The target is a DUF4249 domain-containing protein from Bacteroidota.

Target sequence: MKKYLIPLLSLLFLSACEDVVEIDTPTEAPRLFVDGVIRIDAAMPSTTVSIKVGLTSSFFESTESAAGAEVIIRNESYTGTDVSDENFMVLSENFPGVYEGTKNTDFFTTGELQLTIGYDDQVYSATTSYVPAVPIDKLEQGDGSLFTGDEIEIVVAFTDAPERDDYYLFDFDFNEYLVTEDAFYQGQTFEFSYFYDDGVDSGREISISLIGVDHSLFNYMNQVIVQAGAEQGPFQTPSATVRGNIINITDPENIDGQNNFALGYFAVCQTYTKTITIE

Starting binder sequence: MKRKPKDLKVKKSDFEDFKFLGPNASYYKDGDDVYILLPPNGEDSGSAALWAVTKEEFEKIYKKYKK

Modelled complex:
């Protein structure tokens, strides 16, 4: 009789615990997600921006569009070309959750920018400033390999600016991203190889971008890139564990309301892009 | 000392010698050259960036990765 007490007790605990494991609490309200990392070319006379605003979803692994938001970018330092060239822009929702607008490029590259999003009786805000970068000097297809021998090597060259502490975000196409800091190349011309694992056939056009990022965006991207999968990348699927720069300002006196911040990031980044066709 | 990435041949047998540098960085020393490997997204990506640096340059980078 005693030889069965311990095993029997264990079976009882397992049965009871399993029943309790399926207690379903109410799902939390969807959290706002903002894809607002703006890539610009300061040499262009005007810039069209596109900001995607969505809601987190636990059911389908995709974000739902946040349609019907009010999306405004303001630059208090901006002096327009005339009275109709205001120091703010209201973005138009051209597709559900996609907010777009066009402004003189100087609006984005001078001073501090404030994003304000009104959605579902909440107000969100972020600030950023234009971050410069350096151009891509060269892209070349190499004949090197890395692990499998089937990789496609692209040699990337650029020249770091000697008087800035620059950070770079590389977009290698295919939702593959890498952040770096100037510790590798301090004021010099550097060449490095990027090896594409597979799936890049002869005749495929690849687009590689060098994106200037500040220290705060570097830290954010460094965290979200580590968590992102290869197919989705860090921009399409929000990271629930990494906080960006978008705060909730609906009620500044209510600390609990401030915990309802938005995910994602607002930034304005100089970008240089080159394409290459695989042989 | 010019780096020539297109002349770099890192074979499958060489990856066993890559040592830890940081969460998303490893390195391999080959004489006076050091190769730093930086994978892009996620730990299971097969793509990677490869930097060739001098031993002297690597000493500076290594110190930055240490606390």
């Amino acid at each position: 009789m005693k030889k069965y007490l311990i095993p029997l007790l264990s079976l009882l605990f397992l049965s009871a615990c399993e029943d309790v494991v399926e207690i379903d609490t109410p799902t939390e309200a969807p959290r706002l997600f903002v894809d607002g990392v703006i890539r610009i070319d300061a040499a262009m006379p005007s810039t069209t921006v596109s900001i995607k605003v969505g809601l987190t979803s636990s059911f389908f692994e995709s974000t739902e569009s946040a349609a019907g938001a009010e999306v405004i970018i303001r630059n208090e330092s901006y002096t327009g070309t005339d009275v109709s060239d205001e120091n703010f822009m209201v973005l138009s929702e051209n597709f559900p959750g996609v907010y777009e607008g066009t402004k003189n490029t100087d609006f984005f590259t001078t001073g501090e920018l404030q994003l304000t999003i009104g959605y579902d009786d909440q107000v969100y805000s972020a600030t950023t400033s234009y971050v410069p970068a350096v151009p891509i000097d060269k892209l070349e297809q190499g004949d090197g390999s890395l692990f499998t021998g089937d990789e496609i090597e692209i040699v990337v060259a650029f020249t770091d600016a000697p008087e800035r502490d620059d950070y770079y975000l590389f977009d290698f196409d295919f939702n593959e991203y890498l952040v770096t800091e100037d510790a590798f190349y301090q004021g010099q011309t550097f060449e490095f190889s990027y090896f594409y694992d597979d799936g890049v056939d002869s005749g495929r056009e690849i687009s590689i971008s060098l994106i200037g990022v500040d220290h705060s965006l570097f830290n954010y991207m460094n965290q979200v890139i580590v968590q992102a999968g290869a197919e989705q990348g860090p921009f399409q699927t929000p990271s629930a564990t990494v906080r960006g720069n978008i705060i909730n300002i609906t009620d500044p006196e209510n600390i609990d309301g401030q915990n309802n911040f938005a995910l994602g990031y607002f930034a304005v980044c100089q970008t240089y892009t080159k394409t290459i066709t695989i042989e | 000392m010019k780096r020539k990435p297109k002349d770099l041949k890192v074979k499958k047998s060489d990856f066993e010698d890559f040592k830890f540098l940081g969460p998303n960085a490893s390195y391999y020393k080959d004489g006076d050259d050091v190769y730093i490997l930086l994978p892009p997204n996620g730990e299971d990506s097969g793509s990677a960036a490869l930097w060739a640096v001098t031993k002297e340059e690597f000493e500076k980078i290594y110190k930055k990765y240490k606390k």

Every structure and outcome here is computed, and none has been measured in an experiment.

Does mutating the binder's Val10 to Ile and Ala49 to Gly improve its fit to the target? No, predicted binding is about the same, so the starting design remains the incumbent. Position 10 loses the target's Leu146, and glycine lacks the methyl that rested on the target's Phe192. New contacts from the binder's Asn24 and Asn41 may compensate.

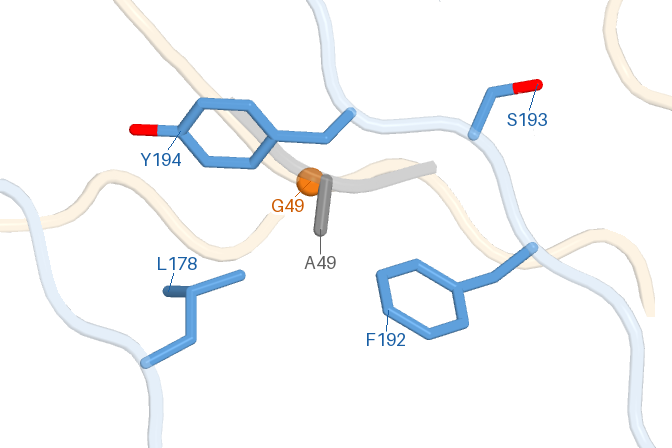
Ala49 to Gly, with the old side chain gray, the new residue orange, and the target's Leu178, Phe192, Ser193 and Tyr194 blue. The close-ups each come from a single predicted structure, whose polar contacts are dashed; the text goes by what most predictions agree on, which may be fewer bonds.

Does the mutant with Gly46 to Asn and Ala49 to Ile outperform the incumbent? No, it is predicted to do far worse, with no reliable placement on the target. A branched side chain may crowd the spot where Ala49, in the binder's third strand, meets the target's Phe192, though losing a flexible loop glycine could also matter.

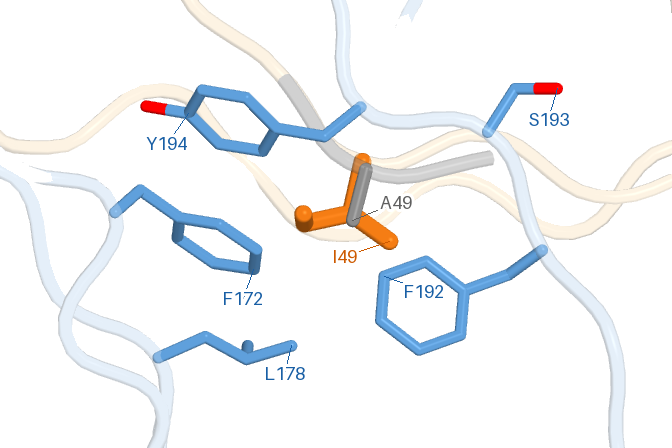
Ala49 to Ile, with the target's Leu178, Phe192 and Tyr194.

Do Asn41 to Pro, Gly46 to Asp and Leu50 to Ile weaken predicted binding? Yes, they do. Proline cannot donate Asn41's hydrogen bond to the backbone of the target's Asn175, and the binder's Gly42 loses its backbone bond too. Asp46 brings negative charge near the target's Asp197, while Ile50 preserves the leucine's contacts, so the two loop mutations are the likelier culprits.

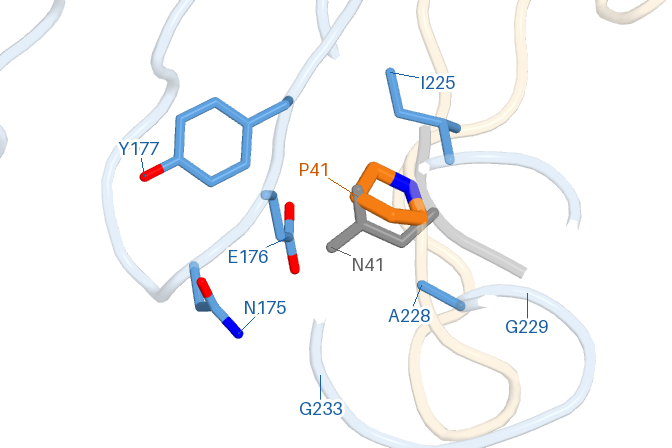
Asn41 to Pro, with the target's Asn175, Tyr177 and Ile225.

What, is the predicted effect of Phe20 to Tyr and Trp51 to Phe? Positive, and this mutant becomes the incumbent. Position 20 makes no lasting contact either way. In the third strand, Phe51 touches fewer residues than tryptophan but keeps the target's Phe184, Phe190 and Phe192. Perhaps the smaller ring settles more easily into this aromatic cluster.

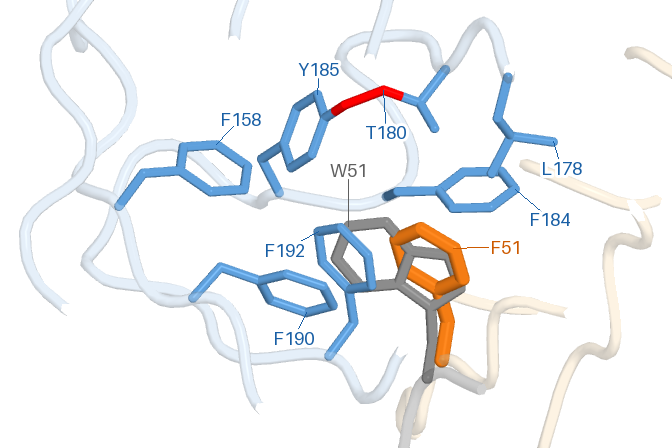
Trp51 to Phe, with the target's Phe184, Phe190 and Phe192.

Do Ala49 to Val and Lys64 to Tyr make the interface more complementary? No, predicted binding is far worse, and the binder's position becomes uncertain. The helix gives up a lysine that paired with the target's Asp182, and position 49 again gains bulk. This mutant alone cannot separate the two.

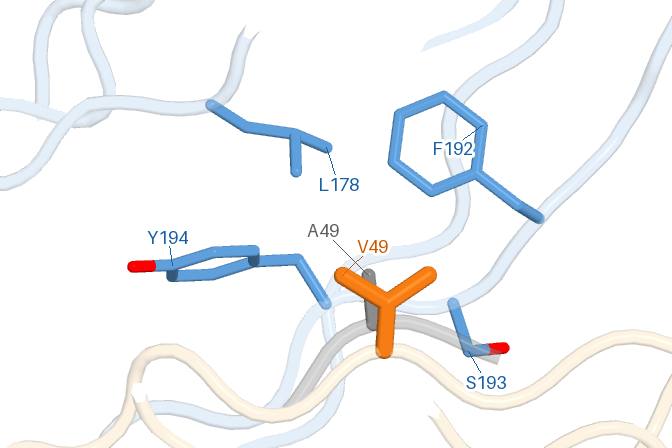
Ala49 to Val, with the target's Leu178, Phe192 and Tyr194.

Can Asn24 to Leu with Ile61 to Met beat the incumbent? No, the mutant is predicted to bind less well. Leu24 gains hydrophobic contact with the target's Ile225 and Val226, but Met61, in the helix, no longer reaches the target's Ala183. The binder's Lys64 salt bridge and Gly42 backbone bond also disappear, and these losses may outweigh the gain.

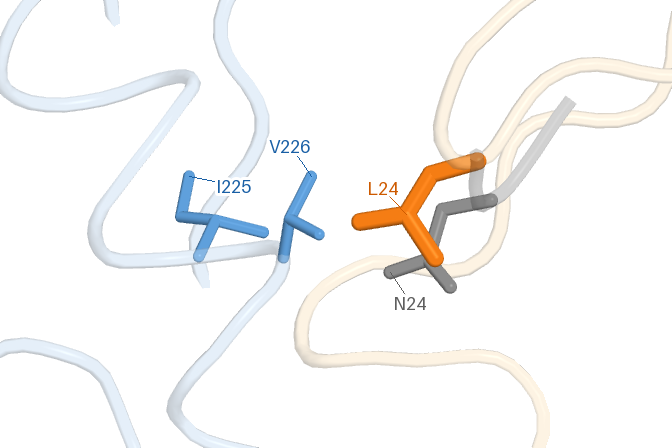
Asn24 to Leu, with the target's Ile225 and Val226.

Does the mutant with Pro5 to Val, Pro23 to Tyr and Lys64 to Tyr bind less well? No, it is predicted to bind better and becomes the incumbent. Pro23 only grazed the target. With the binder repositioned, Tyr23 lies against the target's Leu178, Val179 and Ile225 and hydrogen-bonds to that valine's backbone. This plausibly supplies the gain, since Val5 and Tyr64 hold no consistent contact. Tyr64 being tolerated here also points to Val49 in their earlier pairing.

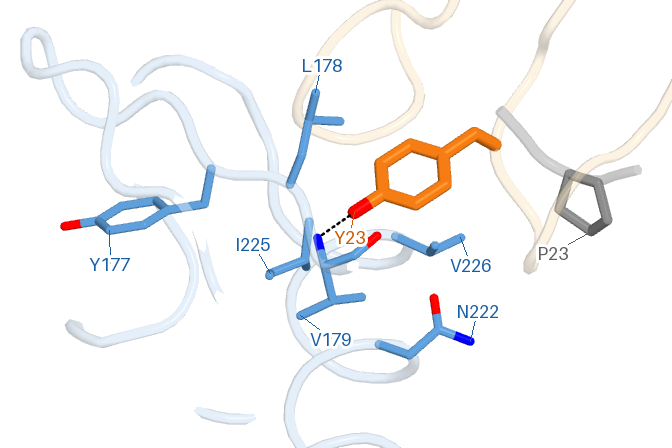
Pro23 to Tyr, with the target's Leu178, Val179 and Ile225.

What effect do Lys4 to Thr, Pro39 to Tyr and Ala49 to Val have on predicted binding? A strongly negative one. Thr4 picks up the target's Glu191 and Val49 adds the target's Leu178, while Tyr39 makes little contact. But the binder moves, and its Tyr23 loses both that leucine and its hydrogen bond. Extra local contact may come at the expense of the overall fit.

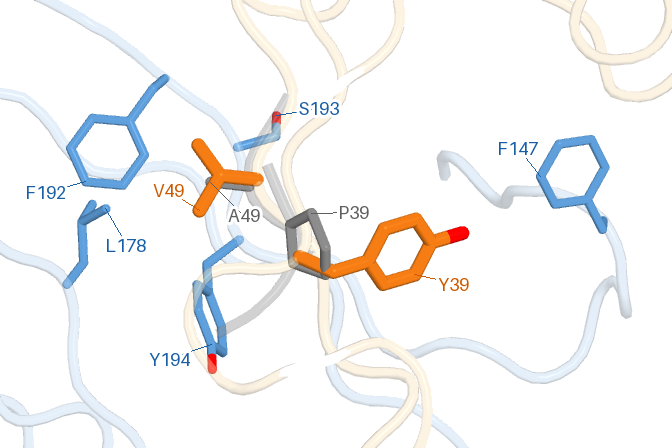
Ala49 to Val and Pro39 to Tyr, with the target's Phe147, Leu178, Phe192 and Tyr194.

Is the fit improved by Lys11 to Glu, Ala48 to Met and Glu57 to Ile? No, modelled binding is far worse, and no dependable complex emerges. Positions 11 and 57 were peripheral, whereas Ala48 paired its backbone with the target's Phe195. A long methionine might disturb that pairing, although the charge changes could contribute.

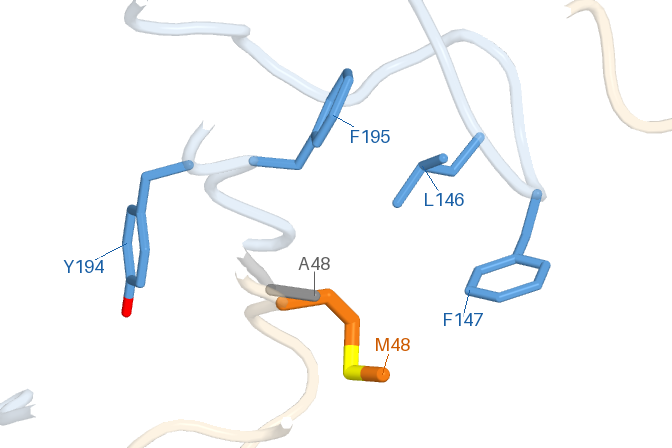
Ala48 to Met, with the target's Leu146, Phe147, Tyr194 and Phe195.

Does Arg3 to His with Ser45 to Asp outperform the incumbent? Yes, it is predicted to bind better, and both mutations are kept. Ser45 brushed the target's Glu176 and Asp197, but neither new loop residue holds a contact, so the cause is unclear. The binder resettles, bringing Val5, Ile36 and Pro40 against the target's Phe195, Phe184 and Tyr194, respectively.

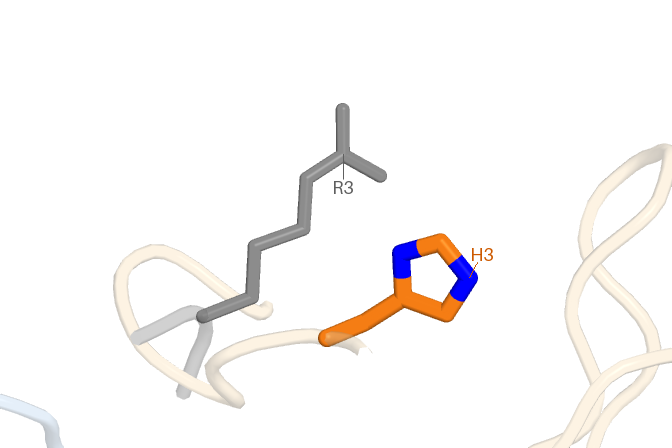
Arg3 to His, with the earlier binder laid onto the mutant's pose and no target residue near enough to draw.

Is binding expected to suffer with Lys12 to Ala and Ile36 to Trp? Yes, it is. Ala12 still touches the target's Phe147, and Trp36, in the second strand, still touches the target's Phe184. The cost may lie elsewhere, as the binder's Val5 and Leu50 lose hydrophobic contacts and its Tyr64 loses a hydrogen bond to the target's Glu181.

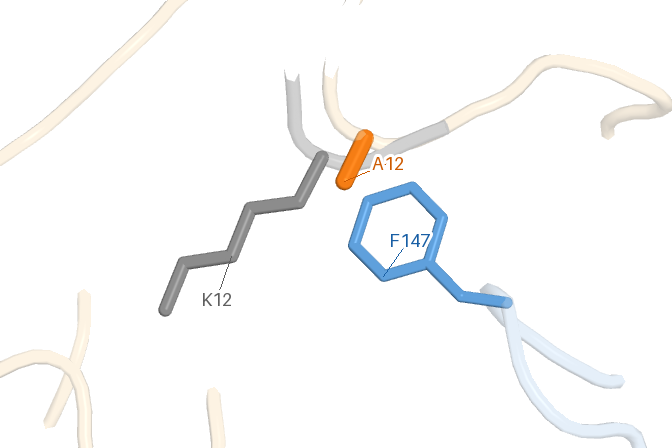
Lys12 to Ala, with the target's Phe147.

And the predicted effect of Lys4 to Thr and Pro39 to Tyr, leaving Ala49 alone? Strongly negative. Both new side chains merely skim the target, yet the binder shifts, and its Ile36 and Leu38 come off the target's Phe184 and Leu178. The rigid Pro39 may help shape this stretch, though Thr4 could share the blame.

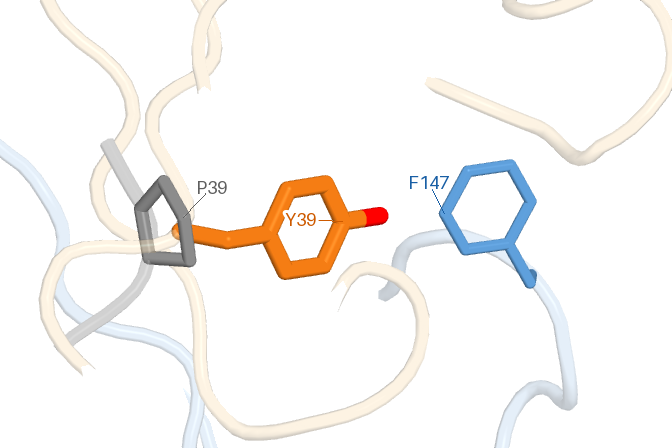
Pro39 to Tyr, with the target's Phe147.

Does pairing Lys4 to Thr with Ala49 to Val improve complementarity? No, predicted binding drops steeply, leaving no trustworthy pose. Lys4 had no regular partner, whereas Ala49 sat against the target's Phe192 and Tyr194. Every mutant that enlarges position 49 has fared far worse, which suggests a tight space, although that change is never made alone.

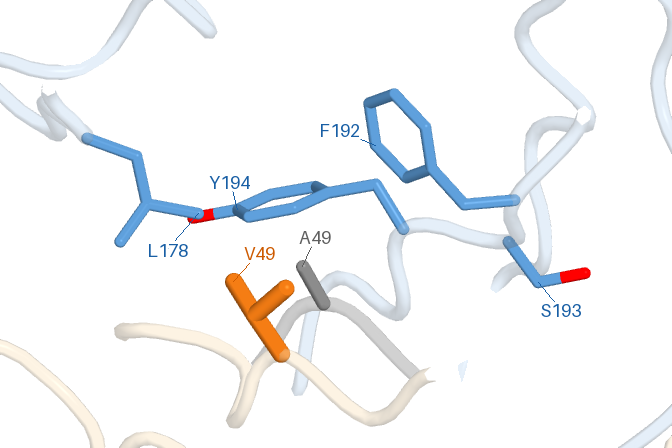
Ala49 to Val, laid onto the earlier design's pose, with the target's Leu178, Phe192 and Tyr194.

Does the mutant with Lys12 to Glu, Asn41 to Asp and Leu50 to Met bind less well than the incumbent? Yes, it is predicted to bind far less well. Glu12 and Met50 keep their partners, but Asp41 loses the hydrogen bonds to the backbone of the target's Asn175 and Tyr177. Unlike asparagine, aspartate has no side-chain donor, which may be why the binder shifts and its Tyr64 lets go.

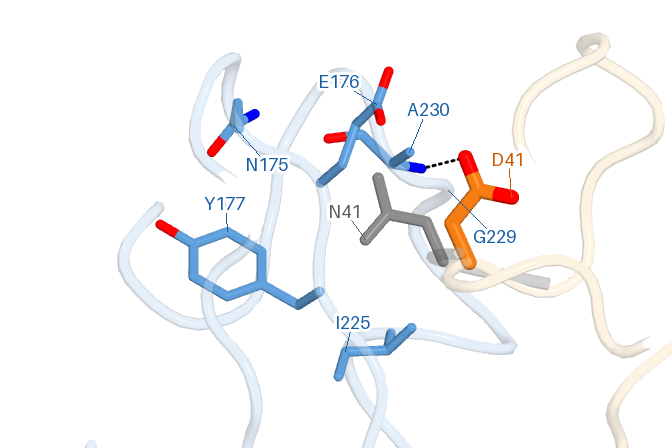
Asn41 to Asp, with the target's Asn175, Glu176 and Tyr177.

The best design therefore carries Arg3 to His, Pro5 to Val, Phe20 to Tyr, Pro23 to Tyr, Ser45 to Asp, Trp51 to Phe and Lys64 to Tyr. Its interface is confidently modelled, and it is predicted to bind far better than the start.

Final binder sequence: MKHKVKDLKVKKSDFEDFKYLGYNASYYKDGDDVYILLPPNGEDDGSAALFAVTKEEFEKIYKYYKK

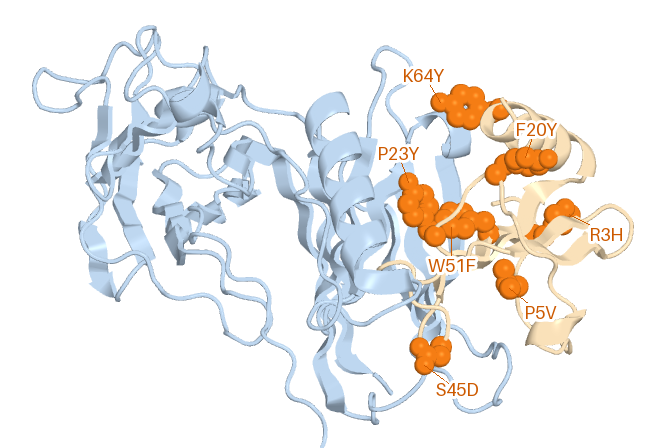
The final complex, with the target pale blue, the binder pale orange, and side chains that differ from the start as orange spheres.

What, then, does this target want? The predictions favor a binder strand whose positions 48 and 50 pair with the backbone of the target's Phe195 and Ser193, with small side chains at 48 and 49 and phenylalanine at 51 against the aromatic cluster. Around it, the binder's Lys12, Phe15 and Leu37 offer nonpolar surface to the target's Phe147, while its Ile36, Leu38 and Ile61 cover the target's Phe184. Hydrogen-bond donors appear useful at the binder's Tyr23, Asn41 and Tyr64, which in the best design reach the target's Asn222, its backbone at 175 and 177, and its Glu181, respectively.

The predictions disfavor bulk at binder positions 48 and 49, replacing Asn41 or Pro39, and possibly an acid at 46 beside the target's Asp197. Because the mutations come in groups, each of these preferences remains an inference.